# Tuning a minibinder against a Hyphomicrobiales WYL domain-containing protein

Target sequence: MPSATYELFLAAMRGRRQIVCLYQGHRRELCPILLGRTGLEEKCLAYQFGGDTSAGRLPAAGEWKCLKLRDVRDAVLRDGPWRSGAAHSTAQTCMKMVEYDVNPASPYHPVFRL

Starting binder: NKEFLNELGQKFTREEMEESFEYLESVAKSLKGVPESYIEYIRAKKEKALKTGINAFKYMQQISYYLHLKRRKQQQ

The predicted pose of the binder on its target:
Amino acid sequence: MPSATYELFLAAMRGRRQIVCLYQGHRRELCPILLGRTGLEEKCLAYQFGGDTSAGRLPAAGEWKCLKLRDVRDAVLRDGPWRSGAAHSTAQTCMKMVEYDVNPASPYHPVFRL
Amino acid sequence: NKEFLNELGQKFTREEMEESFEYLESVAKSLKGVPESYIEYIRAKKEKALKTGINAFKYMQQISYYLHLKRRKQQQ
Repeated sequence: MPSATYELFLAAMRGRRQIVCLYQGHRRELCPILLGRTGLEEKCLAYQFGGDTSAGRLPAAGEWKCLKLRDVRDAVLRDGPWRSGAAHSTAQTCMKMVEYDVNPASPYHPVFRL
Repeated sequence: NKEFLNELGQKFTREEMEESFEYLESVAKSLKGVPESYIEYIRAKKEKALKTGINAFKYMQQISYYLHLKRRKQQQ
């Protein structure tokens, strides 16, 4: 079965809801954009618009983050503006099997467009 | 053939491909209403894809789609 975290992130994408979680010891405020896998590893390409990073302060324009979902802790859904940032690059390397994309014009050949 | 490509031209390692099919088979076994013949289908496609290097990504997408629909029905 997909992990509980994978299903929570999918629910956020379907409902255009934010995720608040701990990741690598830092509180993150995210909108998940791509969800999928490389091998057994469940992954999310998310737009981080709040919280901190392991590299320090988040830029004011936010950042795209490639998350290993097994490293996500204490994730909850939160209502708020859907913040997808600028259009993501066609050259993403976060995951090799894109199962879900929120972008209807996805260049990544997802199994589902949400 | 050691190289497997997704539709964006990204290479999978053999191990990543094996793990991808293992993940899909595990999901199939855990779901109610997935017949044993479909689990055998997943195994056959895994073996064919790993042997030939042909259509591996396409099979993974098709299987993922089928299993997603089965998961949704069980959540209703």

All structures here are computed, and so is every verdict on binding; nothing is measured.

## Round 1: L8A + Q61H + Y65H

Are these swaps likely to hurt the interaction?

Result: No, predicted binding stays about the same. In the binder's first loop, A8 lets go of target Y108. On helix 3, H61 trades contact with target M97 for a hydrogen bond to the target's P110 backbone, while H65 still covers target V111 and F112. The starting design remains the current lead.

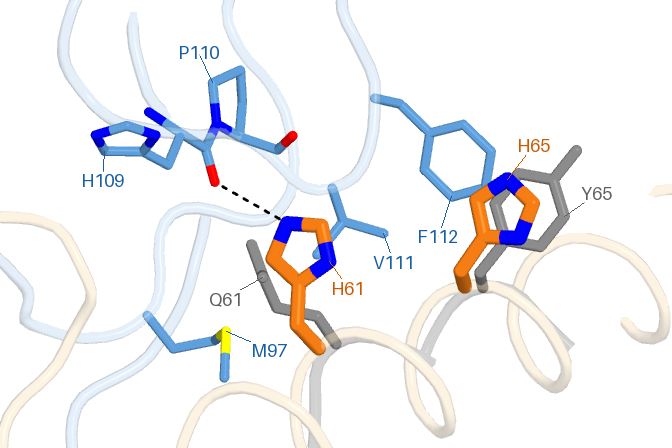
Q61H + Y65H by target M97 and H109 to F112, with old side chains gray, new ones orange and target residues blue. These views use one predicted model apiece and draw its polar contacts as dashes; some don't hold up in repeat predictions, and the text doesn't count them.

## Round 2: F12M + S20L

True or false: this variant would outperform the current lead.

Result: False, a tie is predicted. M12 inherits the contact with target K96. The larger L20, on helix 1, reaches target R37, G39 and M97, but binder M60 and Q61 lose M97, perhaps cancelling the gain.

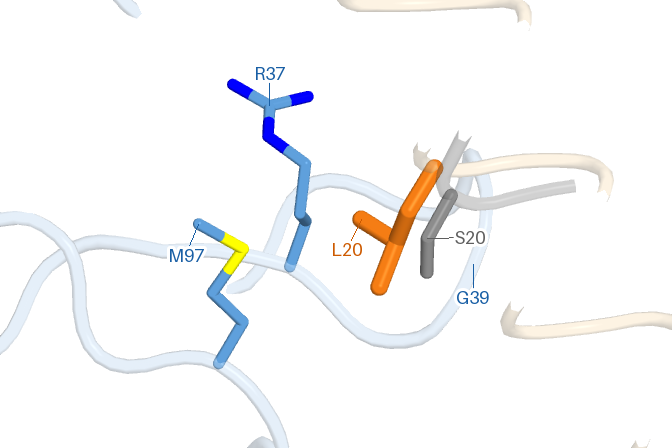
S20L beside target R37, G39 and M97.

## Round 3: L24Y + Q61K

Do these swaps strengthen or weaken the complex?

Result: They strengthen it in the model, and both carry forward. On helix 1, L24 only grazes target R37, whereas tyrosine's hydroxyl hydrogen-bonds to target E99. K61 keeps glutamine's contacts, including the bond to the target's H109 backbone. Y24 is the likelier contributor, though it is not tested alone.

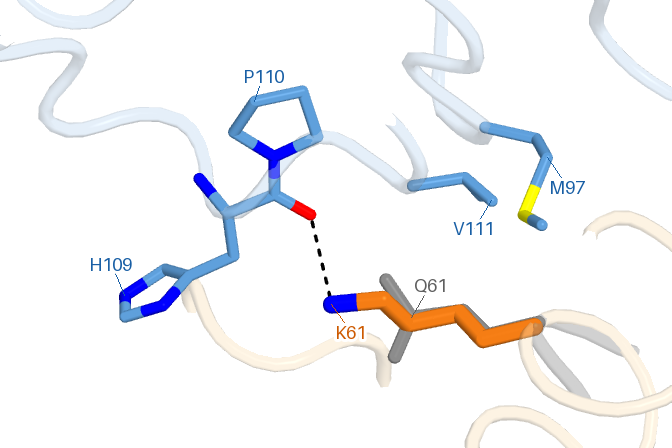
Q61K among target M97, H109, P110 and V111.

## Round 4: E16I + Y65P

Is this pair likely to harm binding?

Result: Yes, predicted binding falls sharply. On helix 1, isoleucine cannot keep E16's salt bridge to target K96. Proline abandons target V111 and F112 and may distort helix 3. Either could explain the loss.

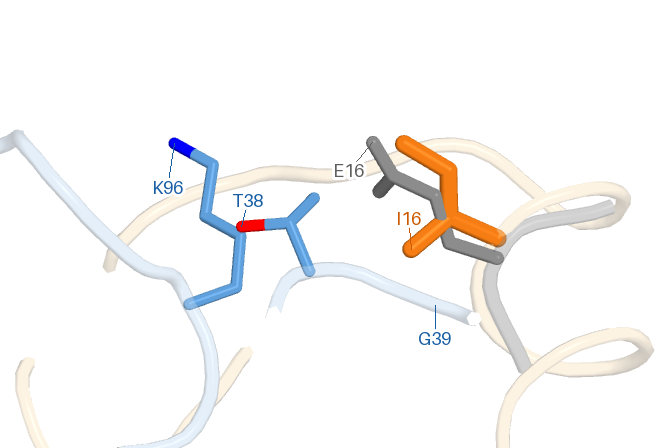
E16I near target T38, G39 and K96.

## Round 5: K61H + H68Y

True or false: this variant would beat the current lead.

Result: False, it is predicted to do far worse. H61 preserves lysine's contacts and is tolerated in round 1, so suspicion falls on position 68 in helix 3. Tyrosine still lies against target Y100 and F112 but lacks histidine's hydrogen bond to Y100.

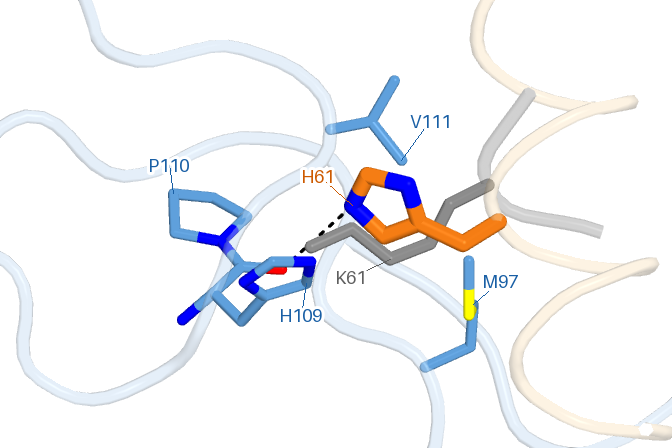
K61H among target M97, H109, P110 and V111.

## Round 6: E7D + Y65W

Do these swaps tighten or loosen the complex?

Result: Neither, by prediction. The shorter D7 still touches target H109, and W65 covers target V111 and F112 as tyrosine does. A larger ring finds no new partner.

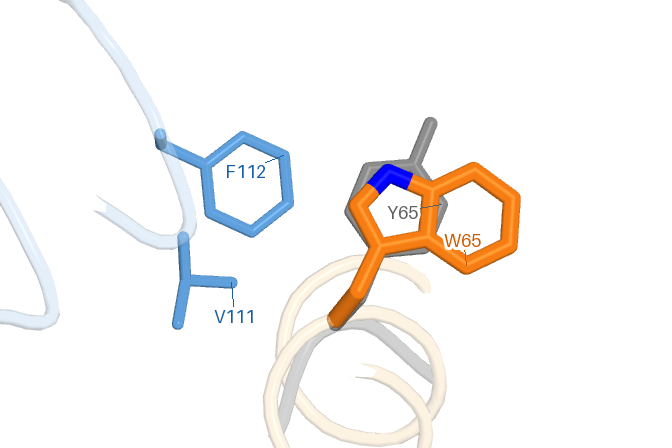
Y65W against target V111 and F112.

## Round 7: S64M + L69Y + Q75K

Are these helix 3 swaps likely to hurt?

Result: Yes, the predicted loss is large. M64 gives up serine's hydrogen bond to target E99 and presses against target E99, Y100, V111 and F112, possibly crowding a tight spot. Y69 loses a faint contact with target F112, and position 75 still only brushes target E7. No swap can be blamed alone.

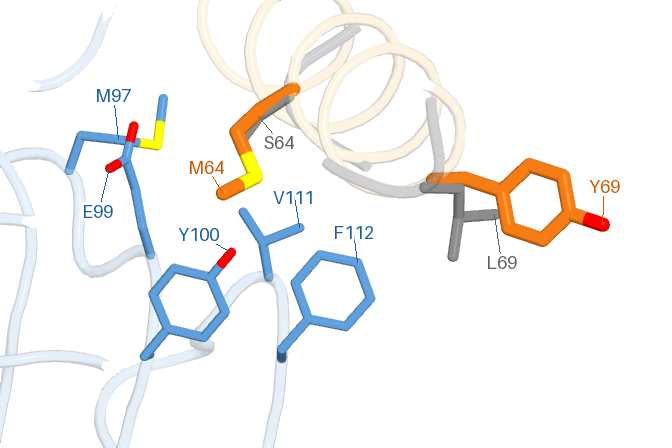
S64M + L69Y near target M97, E99, Y100, V111 and F112.

## Round 8: E19L + Y65N

True or false: this variant would bind better than the current lead.

Result: False, the two are expected to tie. L19, on helix 1, stays against target L40 but loses the hydrogen bond to its backbone and the contact with target G39. N65 still meets target V111 and F112, suggesting that a ring is optional there.

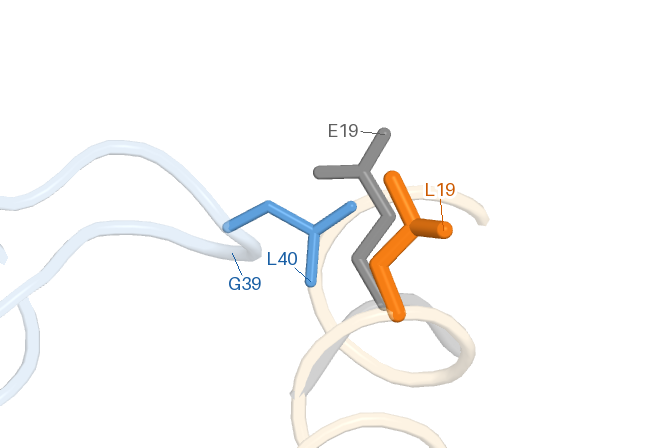
E19L beside target G39 and L40.

## Round 9: E7P + Y65H

Does this pair strengthen or weaken the complex?

Result: It is predicted to strengthen it, and both swaps join the current lead. P7 still touches target H109, and H65 target V111 and F112. Elsewhere, binder H68 gains target Y6, while binder Y24 loses its bond to target E99. These contacts do not clearly explain the gain; proline may stiffen the binder's loop.

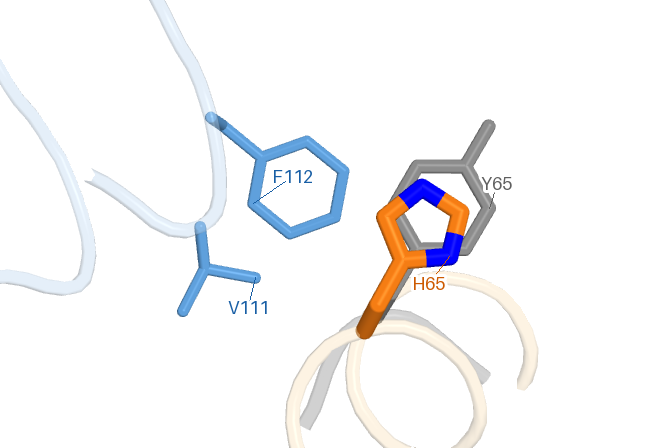
Y65H against target V111 and F112.

## Round 10: E16N + S20G

Are these swaps likely to damage the interaction?

Result: Yes, the prediction is far worse, and the binder cannot be placed reliably. Asparagine lacks the charge that pairs E16 with target K96, and glycine may destabilize helix 1 near target G39. As in round 4, losing E16 accompanies a steep drop.

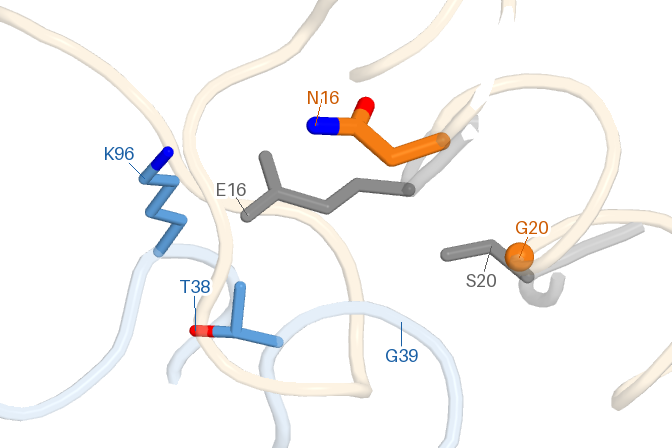
E16N + S20G, laid onto the earlier design's pose, near target T38, G39 and K96.

## Round 11: S20T + L69E

True or false: this variant would outdo the current lead.

Result: False, they come out level in the model. Like serine, T20 only skims target G39. E69 touches target F112 as leucine does, so that contact seems not to require a hydrophobic residue.

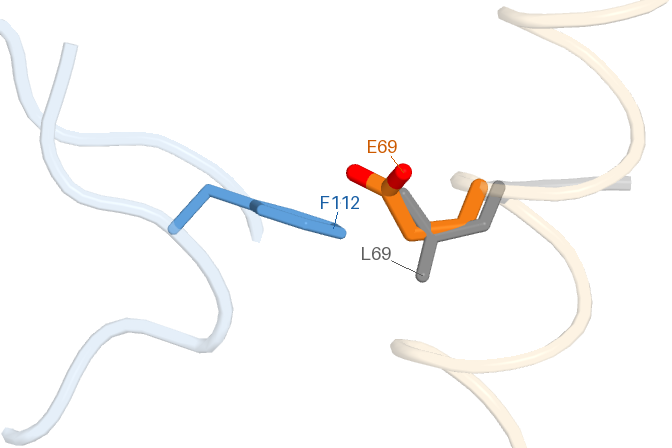
L69E beside target F112.

## Round 12: E18I + F57Y

Do these swaps reinforce or weaken the complex?

Result: Predicted binding hardly moves. Position 18, on helix 1, has no lasting target contact either way. On helix 3, Y57 keeps target M97 and adds a hydrogen bond to the target's H109 backbone, without evident benefit.

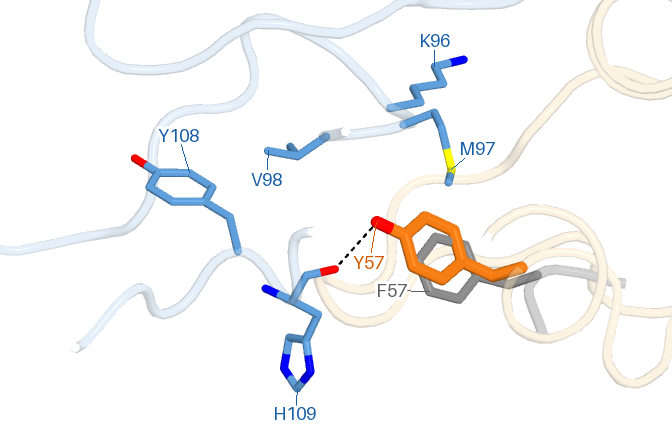
F57Y near target K96, M97, V98, Y108 and H109.

## Round 13: L8Q + K61Q + H65Y

Is this trio likely to hurt binding?

Result: No, it is expected to stay about the same. Q8 remains against target Y108 and bonds to its backbone. Q61 loses target V111 but keeps the H109 backbone bond, and Y65 keeps histidine's partners. Restoring the original 61 and 65 without penalty hints that Y24 and P7 drive the earlier gains.

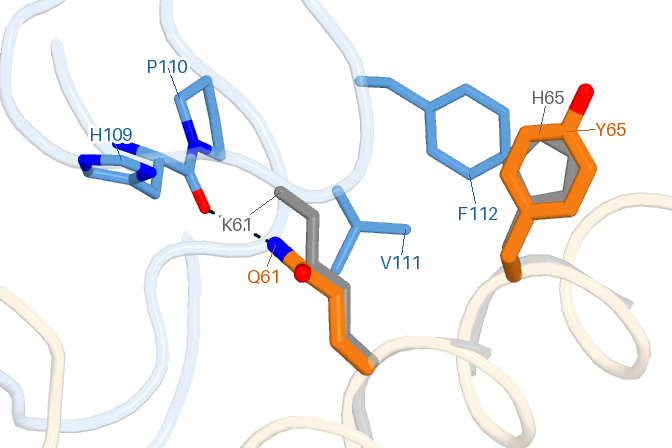
K61Q + H65Y along target H109 to F112.

## Round 14: V27F + S64A + R71L

True or false: this variant would surpass the current lead.

Result: True, it is predicted to bind better, and all three swaps carry forward. On helix 1, F27 extends valine's contact with target M1 to P2. L71 keeps those same nonpolar partners, while the salt bridge to target E7 passes from binder R71 to R72. A64 still touches target V111 but cannot bond to target E99, so size may better explain round 7 than that lost bond. Credit remains shared.

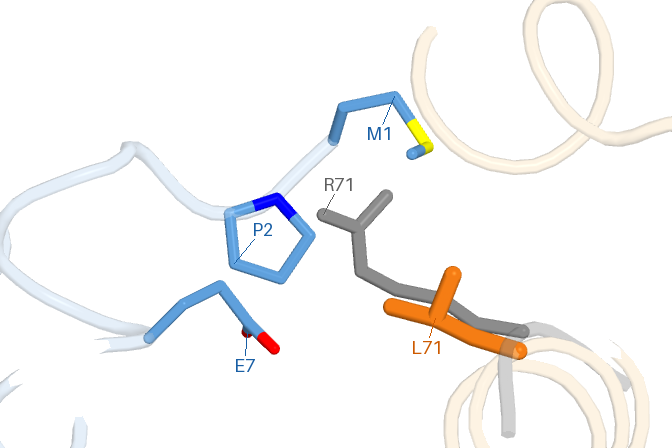
R71L near target M1, P2 and E7.

## Round 15: K48E + R72F

Does this pair strengthen or weaken the complex?

Result: Neither, according to the prediction. Position 48, on helix 2, stays clear of the target. F72 forfeits arginine's bonds to target E7 and Y100 but replaces a like-charge encounter with target R14 with close contact, plausibly an even trade.

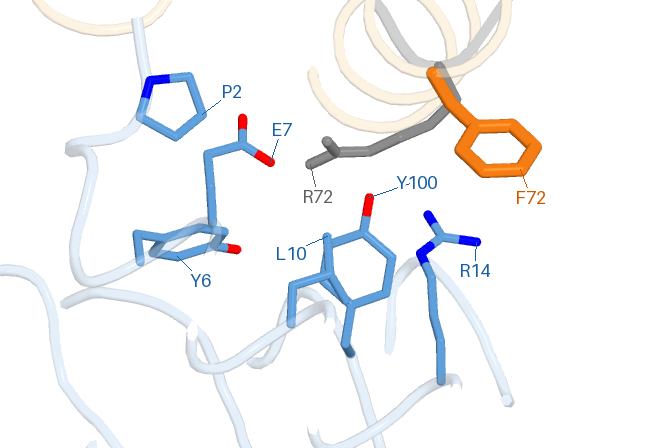
R72F among target P2, Y6, E7, L10, R14 and Y100.

## Round 16: F27M + S30F

Are these helix 1 swaps likely to hurt?

Result: No, predicted binding holds steady. M27 keeps target P2 but loses M1, while F30 touches target M1 as serine does. The extra bulk reaches nothing new.

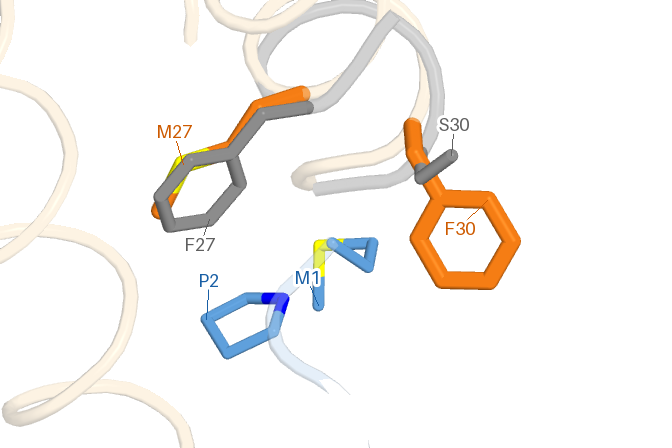
F27M + S30F beside target M1 and P2.

## The best design

The round 14 design, carrying E7P + L24Y + V27F + Q61K + S64A + Y65H + R71L, is predicted to bind far better than the start, with a confidently modelled interface.

Final binder: NKEFLNPLGQKFTREEMEESFEYYESFAKSLKGVPESYIEYIRAKKEKALKTGINAFKYMKQIAHYLHLKLRKQQQ

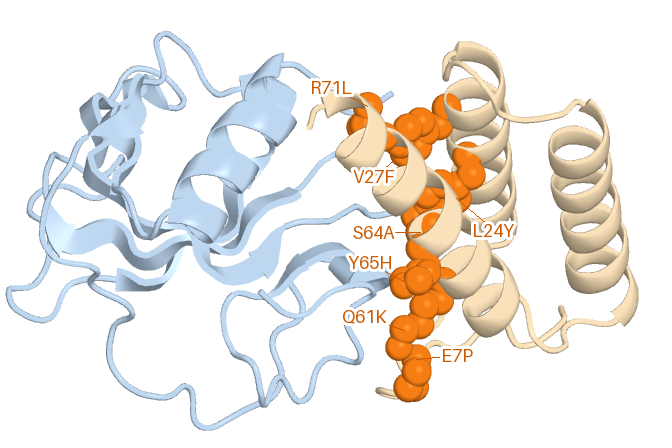
The whole final complex, with the target pale blue, the binder pale orange and side chains that differ from the start as orange spheres.

## What this target wants

The predictions favor an acid at binder position 16 for target K96, and histidine at 68 to hydrogen-bond with target Y100. Both are inferred from paired swaps.

They also favor tyrosine at 24 near target E99, proline at 7 beside target H109, nonpolar side chains at 27 and 71 over target M1 and P2, and a small residue at 64. Binder position 57 meets target M97 with either aromatic ring tried, and 61 reaches the target's H109 backbone with glutamine, lysine or histidine. Position 65 covers target V111 and F112 with tyrosine, histidine, tryptophan or asparagine.

The large predicted losses argue against removing the charge at 16, adding bulk at 64, using tyrosine at 68, or putting proline or glycine inside the contacting helices. Extra contacts alone do not reliably improve predicted binding.